Interviewer: Which surface of the target does the binder cover?

Designer: A largely helical face of a post-transcriptional regulator from Bacillaceae, with aromatic, aliphatic and charged side chains and a short loop. The binder is an antibody Fv. All structures and binding outcomes here are computer predictions, not measurements.

Interviewer: The target sequence is: MNHFKDQWIKYKISELHPKDITHYGSLYGIDVSHEEAVALLHLVKTNQWSLDDKDSLLHLLHNAKKAVTPKTYQLLEKLFHEYIR

The starting Fv is: VH: EVQLLESGGGLVQPGGSLRLSCAASGFTISSFLMSWVRQAPGKGLEWVSSITPINSKTYYADSVKGRFTISRDNSKNTLYLQMNSLRAEDTAVYYCARIPLPLTSSPKNEPVWGQGTTVTVSS VL: QAVLTQPASLSASPGASASLTCTLRSGISVSTSIIYWYQQKPGSPPQYLLRYFSELLKQQGSGVPSRFSGSKDASANAGILLISGLQSEDEADYYCMIFHGRRQVFGGGTKLTVL

Computed backbone of the complex, before any changes:
């Protein structure tokens, strides 16, 4: 069941565009540039992760450090700690 | 027992000012997107302003930008709307609303509305 | 052009079903939008019914009967609120809402009459 849910979620993410990333980020108060949104979406599409696996999400966060500015990374880290258990 | 309670409405002349307050209980206000939404008599719902949880960004409807200021005091768990240069078209019931965002995974995190506070701008 | 379009009124019989639509403007895709639904009775604040993104990412409001459900019609670019087994207390104004950019955008509302 978890693998089917994860596959469906990853499929829906694959339909997202960089502007969707910037749109949803702005609702949290995180202003992501277009270049950062492209890099984050690529990272999400090319890495192994699961919503039920906090360690996989932490790995994804650490990989994002190379893909975004230090300011954006600090805000993503706040988002992770506030909403990801 | 999540509650939002607005106050500070009243009758004010055009060009005047009011400050609305929204006291929150049962949750931490800084963890959510908080919004002001108004409803003019006999009209639909109109978004006025929002403040975001992570970086406290503020957003405004074009009709109020430059005249209204949203803010929050986390130590008092209270949301504010400072309304300046009031106009007759600002007459409405003003609601405070909590909007959970997509990453809030708890099924208990739902939108919550206050009871509203009435602002009447009339000479 | 309005961001969200709702029919102004809808009538249906007790015990029947009502399908309330919320159509997004061209250029805004329903598939990536979270659709929020609110009920409002005269003299009262809006009350949250549900939000719908997908069958795996949806939320029913506390105390909202299961006869209220959300869905999407991708071909019509619309969110759908379905109310089955209509009761007289379902007579109300219904608003949809989405986030569009940094804004919350409401539809104009549908007045549902249960006759």
């Amino acid at each position: 069941m978890n693998h089917f849910k994860d596959q469906w979620i990853k499929y829906k993410i694959s339909e997202l565009h960089p502007k969707d990333i910037t749109h949803y980020g702005s609702l949290y108060g995180i202003d992501v540039s277009h270049e950062e949104a492209v890099a984050l979406l690529h990272l999400v599409k090319t890495n192994q992760w699961s919503l039920d696996d906090k360690d996989s999400l932490l790995h994804l966060l650490h990989n994002a450090k190379k893909a975004v500015t230090p300011k954006t990374y600090q805000l993503l880290e706040k988002l992770f700690h506030e909403y990801i258990r | 027992e999540v509650q939002l309670l607005e106050s500070g409405g009243g009758l004010v002349q055009p060009g005047g000012s009011l400050r609305l307050s929204c006291a929150a209980s049962g949750f931490t206000i800084s963890s959510f997107l908080m919004s002001w939404v108004r409803q003019a008599p006999g009209k639909g719902l109109e978004w006025v302003s929002s403040i975001t949880p992570i970086n406290s960004k503020t957003y405004y409807a074009d009709s109020v930008k430059g005249r209204f200021t949203i803010s929050r005091d986390n130590s008092k768990n209270t949301l504010y709307l400072q309304m300046n240069s009031l106009r007759a078209e600002d007459t409405a019931v003003y609601y405070c609303a909590r909007i959970p965002l997509p990453l809030t995974s708890s099924p208990k995190n739902e939108p919550v509305w206050g009871q509203g506070t009435t602002v009447t701008v009339s000479s | 052009q309005a961001v969200l379009t709702q029919p102004a009124s809808l009538s249906a019989s007790p015990g029947a079903s009502a399908s309330l639509t919320c159509t997004l403007r061209s250029g805004i895709s329903v598939s990536t939008s979270i659709i929020y639904w609110y009920q409002q009775k005269p003299g009262s604040p809006p009350q949250y019914l549900l939000r719908y993104f997908s069958e795996l990412l949806k939320q029913q409001g506390s105390g909202v009967p299961s006869r209220f459900s959300g869905s999407k019609d991708a071909s019509a670019n619309a969110g759908i609120l379905l109310i089955s087994g209509l009761q007289s207390e379902d007579e109300a104004d219904y608003y949809c809402m989405i986030f569009h950019g940094r804004r919350q955008v409401f539809g104009g509302g549908t007045k549902l009459t249960v006759l």

How do we tell their residues apart?

Designer: Binder residues are marked heavy or light, and all others are the target's. Numbering runs sequentially along each chain. Each variant is built on, and compared with, the best design so far, the incumbent.

Interviewer: Heavy P102, in CDR-H3, rests against target Y24 and Y28. What does heavy P102->L do?

Designer: It is predicted to be deleterious, so the starting design stays. No reliable pose emerges, leaving the new contacts unknown. Proline's rigidity may help shape the loop in this background.

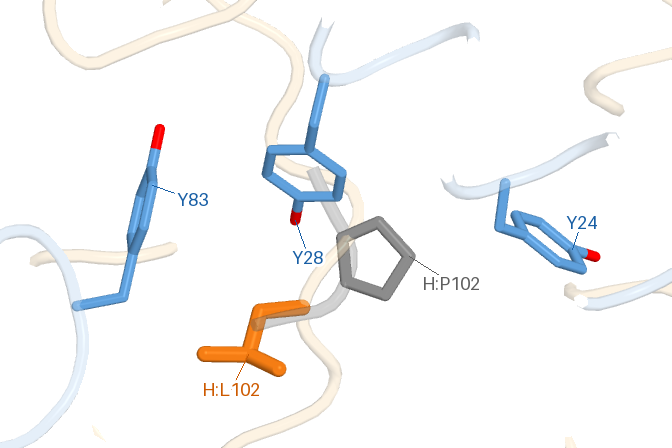
Heavy P102->L near target Y24, Y28 and Y83, with the old side chain gray, the new one orange and target residues blue. In every panel, a dashed line is a polar contact in that particular model; the text counts only contacts that most of the models share.

Interviewer: Suppose heavy P102->L comes with heavy I54->M and light T32->W. Heavy I54 touches Y28, I30, K78 and L79, while light T32 touches L16 and hydrogen-bonds through its backbone to Y24.

Designer: Predicted affinity increases greatly, and this becomes the incumbent. The pose shifts. Heavy M54 keeps a backbone bond with Y28 and trades L79 for Q74 and L75, heavy L102 moves to E82 and Y83, and light W32 spreads over K12, E15 and L16. Heavy S31 now bonds to K78 instead of E82 and Y83. The shift may make room for leucine, but this variant cannot apportion the credit.

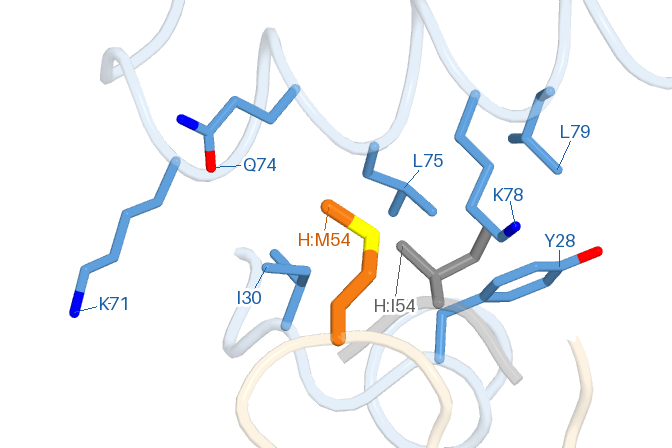
Heavy I54->M among target Y28, I30, Q74, L75, K78 and L79.

Interviewer: Heavy P53, in CDR-H2, lies against Y28 and K78. How does heavy P53->L fare?

Designer: It is predicted to be neutral, and proline stays. Leucine meets the same residues, while heavy S31 loses its bond to K78. The extra bulk seems to add little.

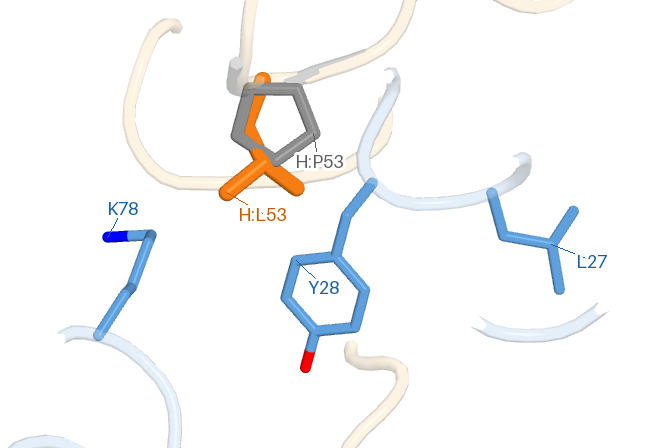
Heavy P53->L beside target L27, Y28 and K78.

Interviewer: And heavy T104->I, where threonine only grazes Y83?

Designer: That variant is predicted to bind worse and is dropped. Isoleucine sits more firmly against Y83, so the contacts don't explain the loss. Perhaps the loop benefits from threonine's hydroxyl.

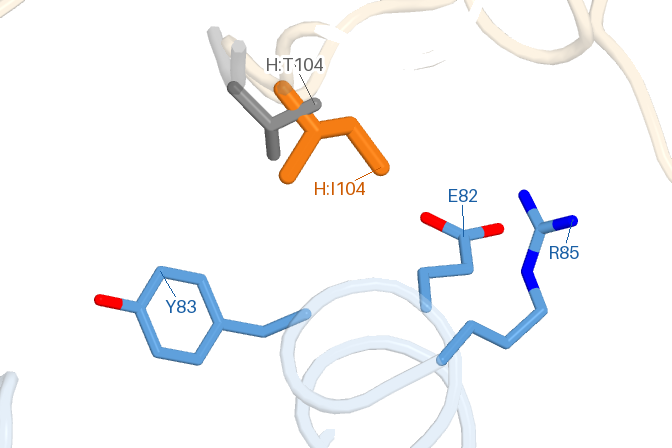
Heavy T104->I near target E82, Y83 and R85.

Interviewer: Light R102, in CDR-L3, brushes S26 and L27. What about light R102->N?

Designer: It is predicted to be tolerated, without displacing the incumbent. Asparagine makes the same faint contacts, suggesting that arginine's charge contributes little here.

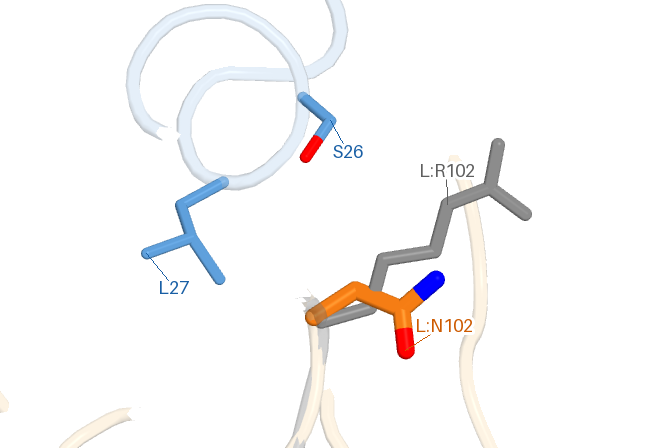
Light R102->N beside target S26 and L27.

Interviewer: Take heavy K57->Y, light W32->Y and light L57->I together. The lysine touches G29 and forms a salt bridge with D31, the tryptophan covers K12, E15 and L16, and the leucine meets W8.

Designer: Predicted affinity is about unchanged, so none is kept. Heavy Y57 stays against G29 and hydrogen-bonds to D31, light Y32 hydrogen-bonds to E15, and light I57 moves to I9. New polar bonds may offset the lost salt bridge and ring surface.

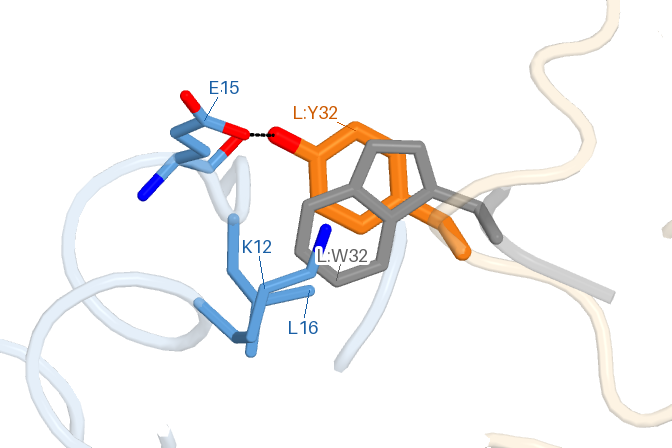
Light W32->Y with target K12, E15 and L16.

Interviewer: Light S54, in CDR-L2, contacts W8. What follows from light S54->F?

Designer: The predicted effect is positive, giving a new incumbent. Phenylalanine reaches K12 as well as W8, although light F53 and light L57 leave W8. A larger nonpolar side chain probably gains by covering the hydrocarbon stretch of the lysine.

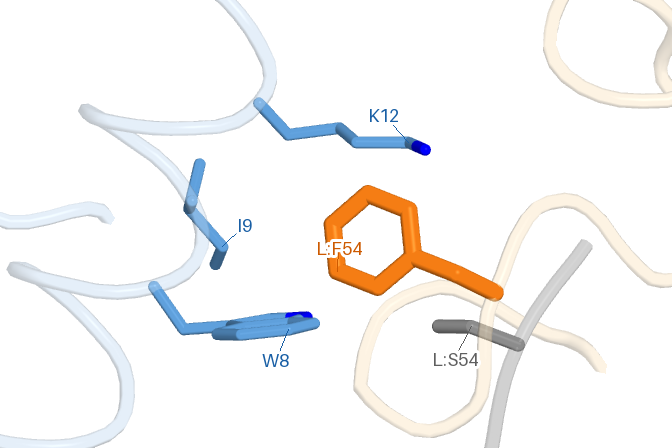
Light S54->F near target W8, I9 and K12.

Interviewer: On this background, with heavy P53 still against Y28 and K78, what does heavy P53->L do?

Designer: Again it is predicted to be neutral and is not adopted. Leucine keeps both partners. Heavy Y59 gains contact with S26 while heavy S31 loses its K78 bond, changes that may cancel.

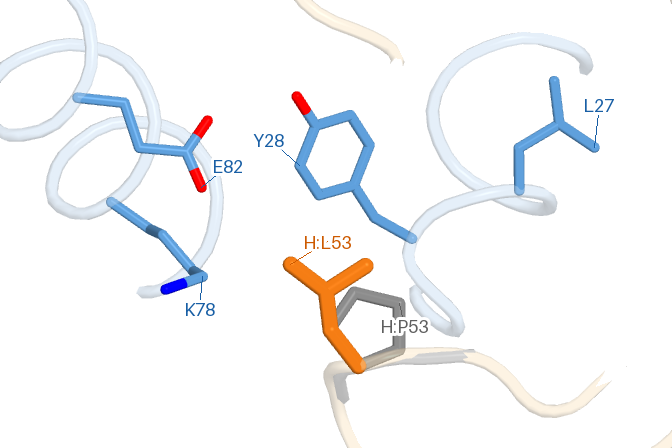
Heavy P53->L with target L27, Y28, K78 and E82.

Interviewer: Light V30, in CDR-L1, has no lasting contact with the target. What about light V30->L?

Designer: It is predicted to be beneficial and joins the incumbent. Leucine makes no consistent contact either, but heavy Y59 settles against S26, light L57 reaches I9, and light W32 leaves E15. The effect is presumably indirect, perhaps through loop positioning.

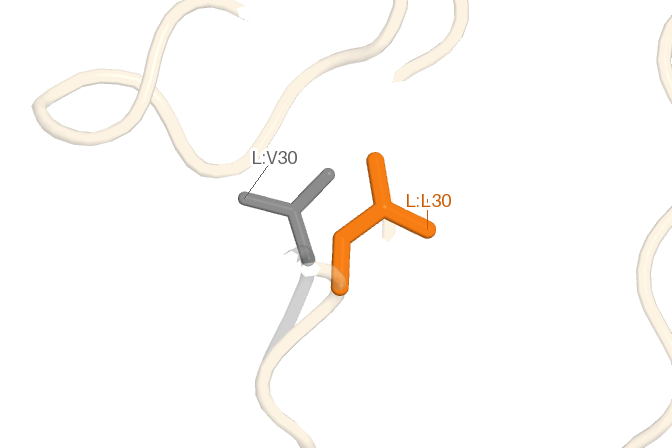
Light V30->L, with no target residue close enough to draw.

Interviewer: Consider heavy M54->F, heavy L101->V and light W32->F. The methionine spans Y28, I30, Q74, L75 and K78, the leucine meets Y24, L27 and Y28, and the tryptophan covers K12, I13 and L16.

Designer: Predicted affinity decreases, and the incumbent stands. Heavy F54 retains only I30 and Q74 and loses the backbone bond with Y28. Heavy V101 keeps its neighbours but loses a backbone bond to Y24, while light F32 gains one and touches E15 and L16. A rigid ring may fit poorly where methionine bends, though any of these mutations could be responsible.

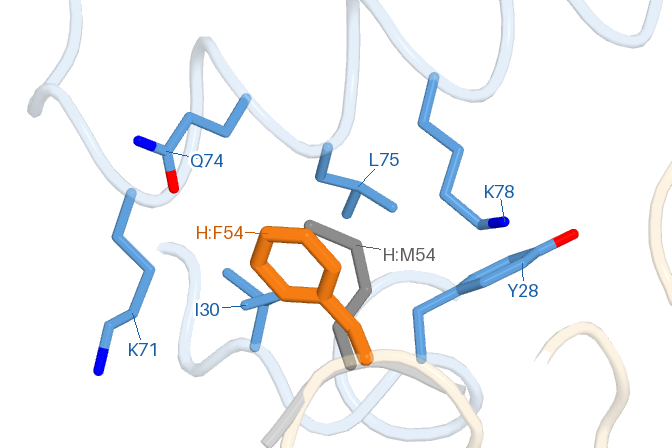
Heavy M54->F among target Y28, I30, Q74, L75 and K78.

Interviewer: Light R102 now skims S26, L27 and D31. How does light R102->Y compare?

Designer: The predicted effect is negative, so arginine remains. Tyrosine only brushes S26 and L27. Since asparagine is tolerated, ring bulk seems a likelier cause than lost charge, but these faint contacts settle little.

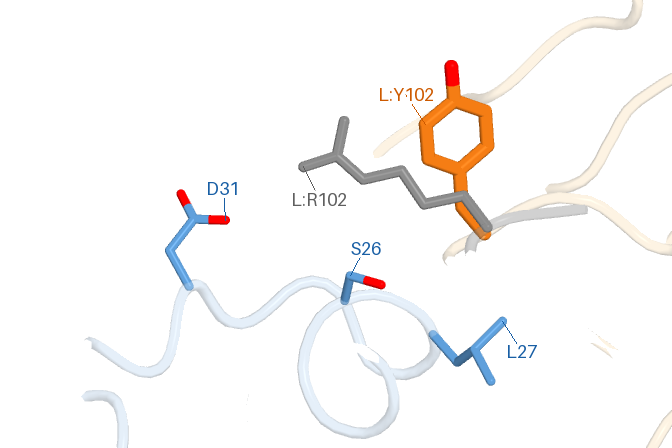
Light R102->Y near target S26, L27 and D31.

Interviewer: What of light L57->P, light F99->L and light R102->L together? The leucine touches I9, the phenylalanine rests on L27, and the arginine skims S26, L27 and D31.

Designer: The combination is predicted to be severely damaging and is discarded. Light P57 loses steady contact, light L99 still meets L27, and light L102 leans on S26. Heavy Y59 loses its hold on S26, hydrogen bond included. Proline may distort CDR-L2, or the CDR-L3 mutations may disturb the neighbouring heavy chain.

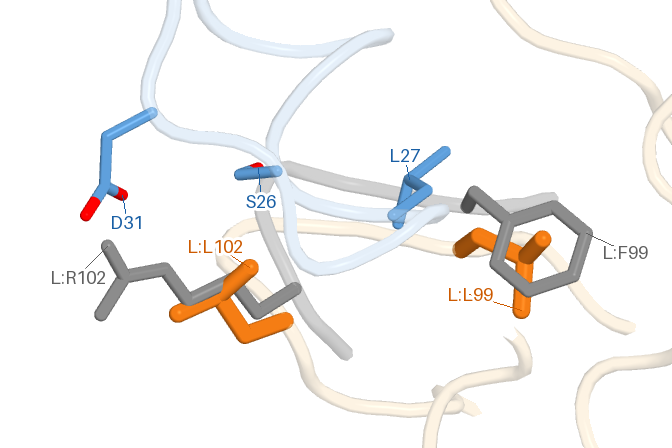
Light R102->L and light F99->L with target S26, L27 and D31.

Interviewer: Heavy L103 is just within reach of Y83. What happens with heavy L103->W?

Designer: It is predicted to be deleterious, and leucine stays. Tryptophan still only grazes Y83, and light W32 gains a backbone bond to Y24. The contacts offer no clear explanation.

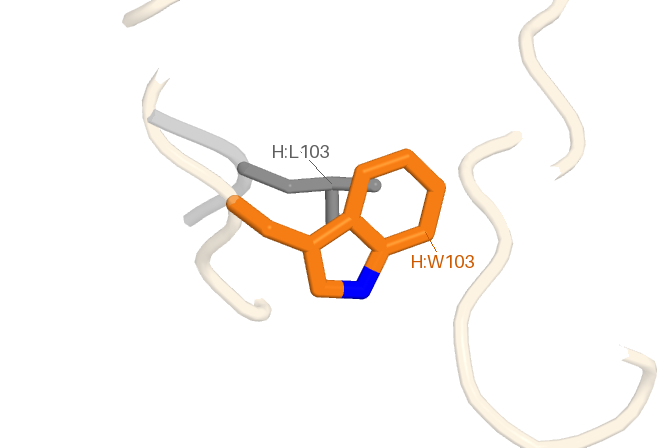
Heavy L103->W, with no target residue near enough to show.

Interviewer: Heavy T52 nestles against L27, Y28 and G29. And heavy T52->W?

Designer: Predicted affinity decreases sharply, leaving the incumbent in place. There is no dependable pose to inspect. Tryptophan is probably too large for a site so close to the target's backbone.

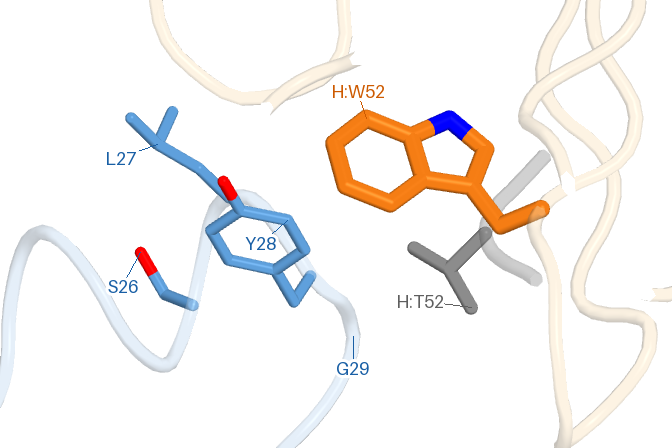
Heavy T52->W beside target S26, L27, Y28 and G29.

Interviewer: Light F54 lies across W8 and K12. What does light F54->M change?

Designer: It is predicted to be tolerated, with no gain, so phenylalanine stays. Methionine keeps K12 but not W8, and light F53 also reaches K12. Reaching that lysine may matter more than having a ring.

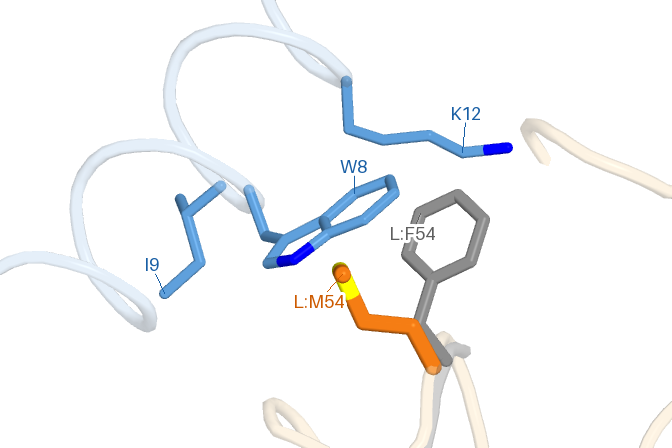
Light F54->M near target W8, I9 and K12.

Interviewer: Heavy M54 contacts Y28, I30, Q74, L75 and K78. What if heavy M54->I restores the starting residue?

Designer: The variant is predicted to bind worse, so methionine is retained, now with evidence of its own contribution. Isoleucine keeps the same partners and backbone bond, so the contacts don't show why. An unbranched, flexible chain may simply fit more snugly.

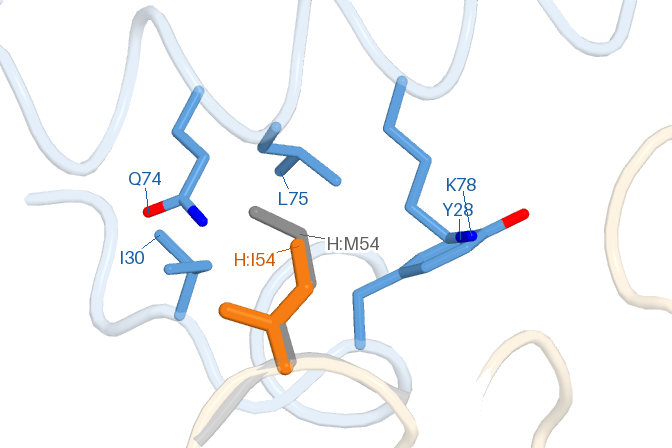
Heavy M54->I among target Y28, I30, Q74, L75 and K78.

Interviewer: How about heavy S31->G, light F54->V and light F99->T? The serine's backbone bonds to K78, light F54 covers W8 and K12, and light F99 meets L27.

Designer: Together they are predicted to bind far worse, and none is kept. Heavy G31 preserves the bond and light T99 still touches L27, but light V54 loses K12. Shrinking both rings plausibly buries less nonpolar surface, and glycine may loosen its loop, though the effects cannot be separated.

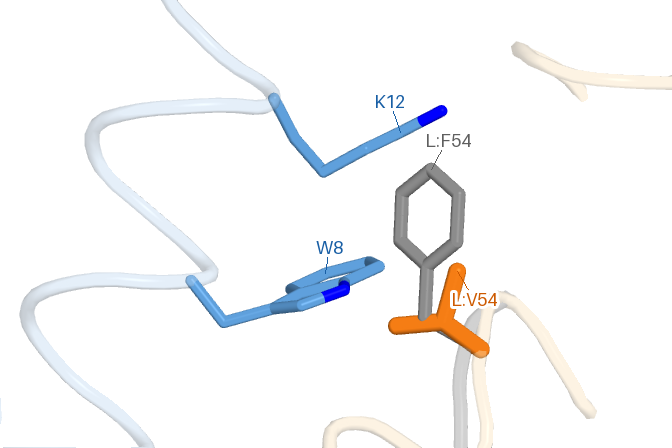
Light F54->V beside target W8 and K12.

Interviewer: Which design is best overall?

Designer: The one carrying heavy I54->M, heavy P102->L, light V30->L, light T32->W and light S54->F, which is predicted to bind far better than the start. Its sequence is: VH: EVQLLESGGGLVQPGGSLRLSCAASGFTISSFLMSWVRQAPGKGLEWVSSITPMNSKTYYADSVKGRFTISRDNSKNTLYLQMNSLRAEDTAVYYCARIPLLLTSSPKNEPVWGQGTTVTVSS VL: QAVLTQPASLSASPGASASLTCTLRSGISLSWSIIYWYQQKPGSPPQYLLRYFFELLKQQGSGVPSRFSGSKDASANAGILLISGLQSEDEADYYCMIFHGRRQVFGGGTKLTVL

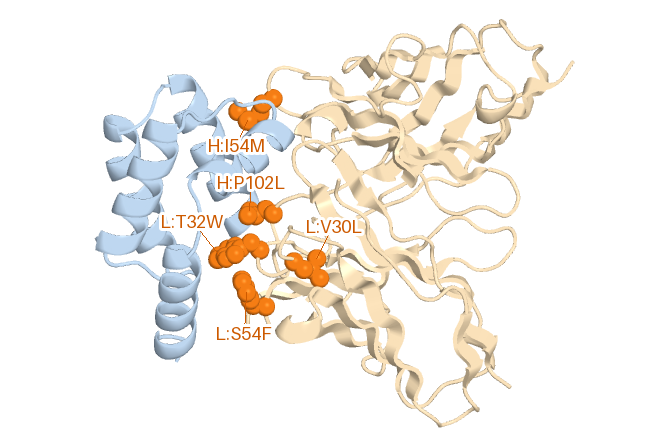
The whole final complex, with the target pale blue, the binder pale orange and side chains that differ from the start as orange spheres.

Interviewer: So what does this target want from a binder?

Designer: The predictions favor a close fit of CDR-H2 along target S26 to D31. That means a small residue at heavy 52, flexible methionine at heavy 54, and hydrogen bonds from heavy N55 and heavy Y59 to the target's backbone, with a polar partner for D31 at heavy 57. Heavy L101 and light F99 cover L27.

Around that core, they favor a long or aromatic nonpolar residue at light 54 that reaches K12, and leucine at light 30, away from the contact surface. Light W32 over K12, I13 and L16, and heavy L102 against L79, E82 and Y83, are supported only in combination with heavy M54.

They disfavor tryptophan at heavy 52 or heavy 103, tyrosine at light 102, isoleucine at heavy 104, and the combinations that shrink light F99.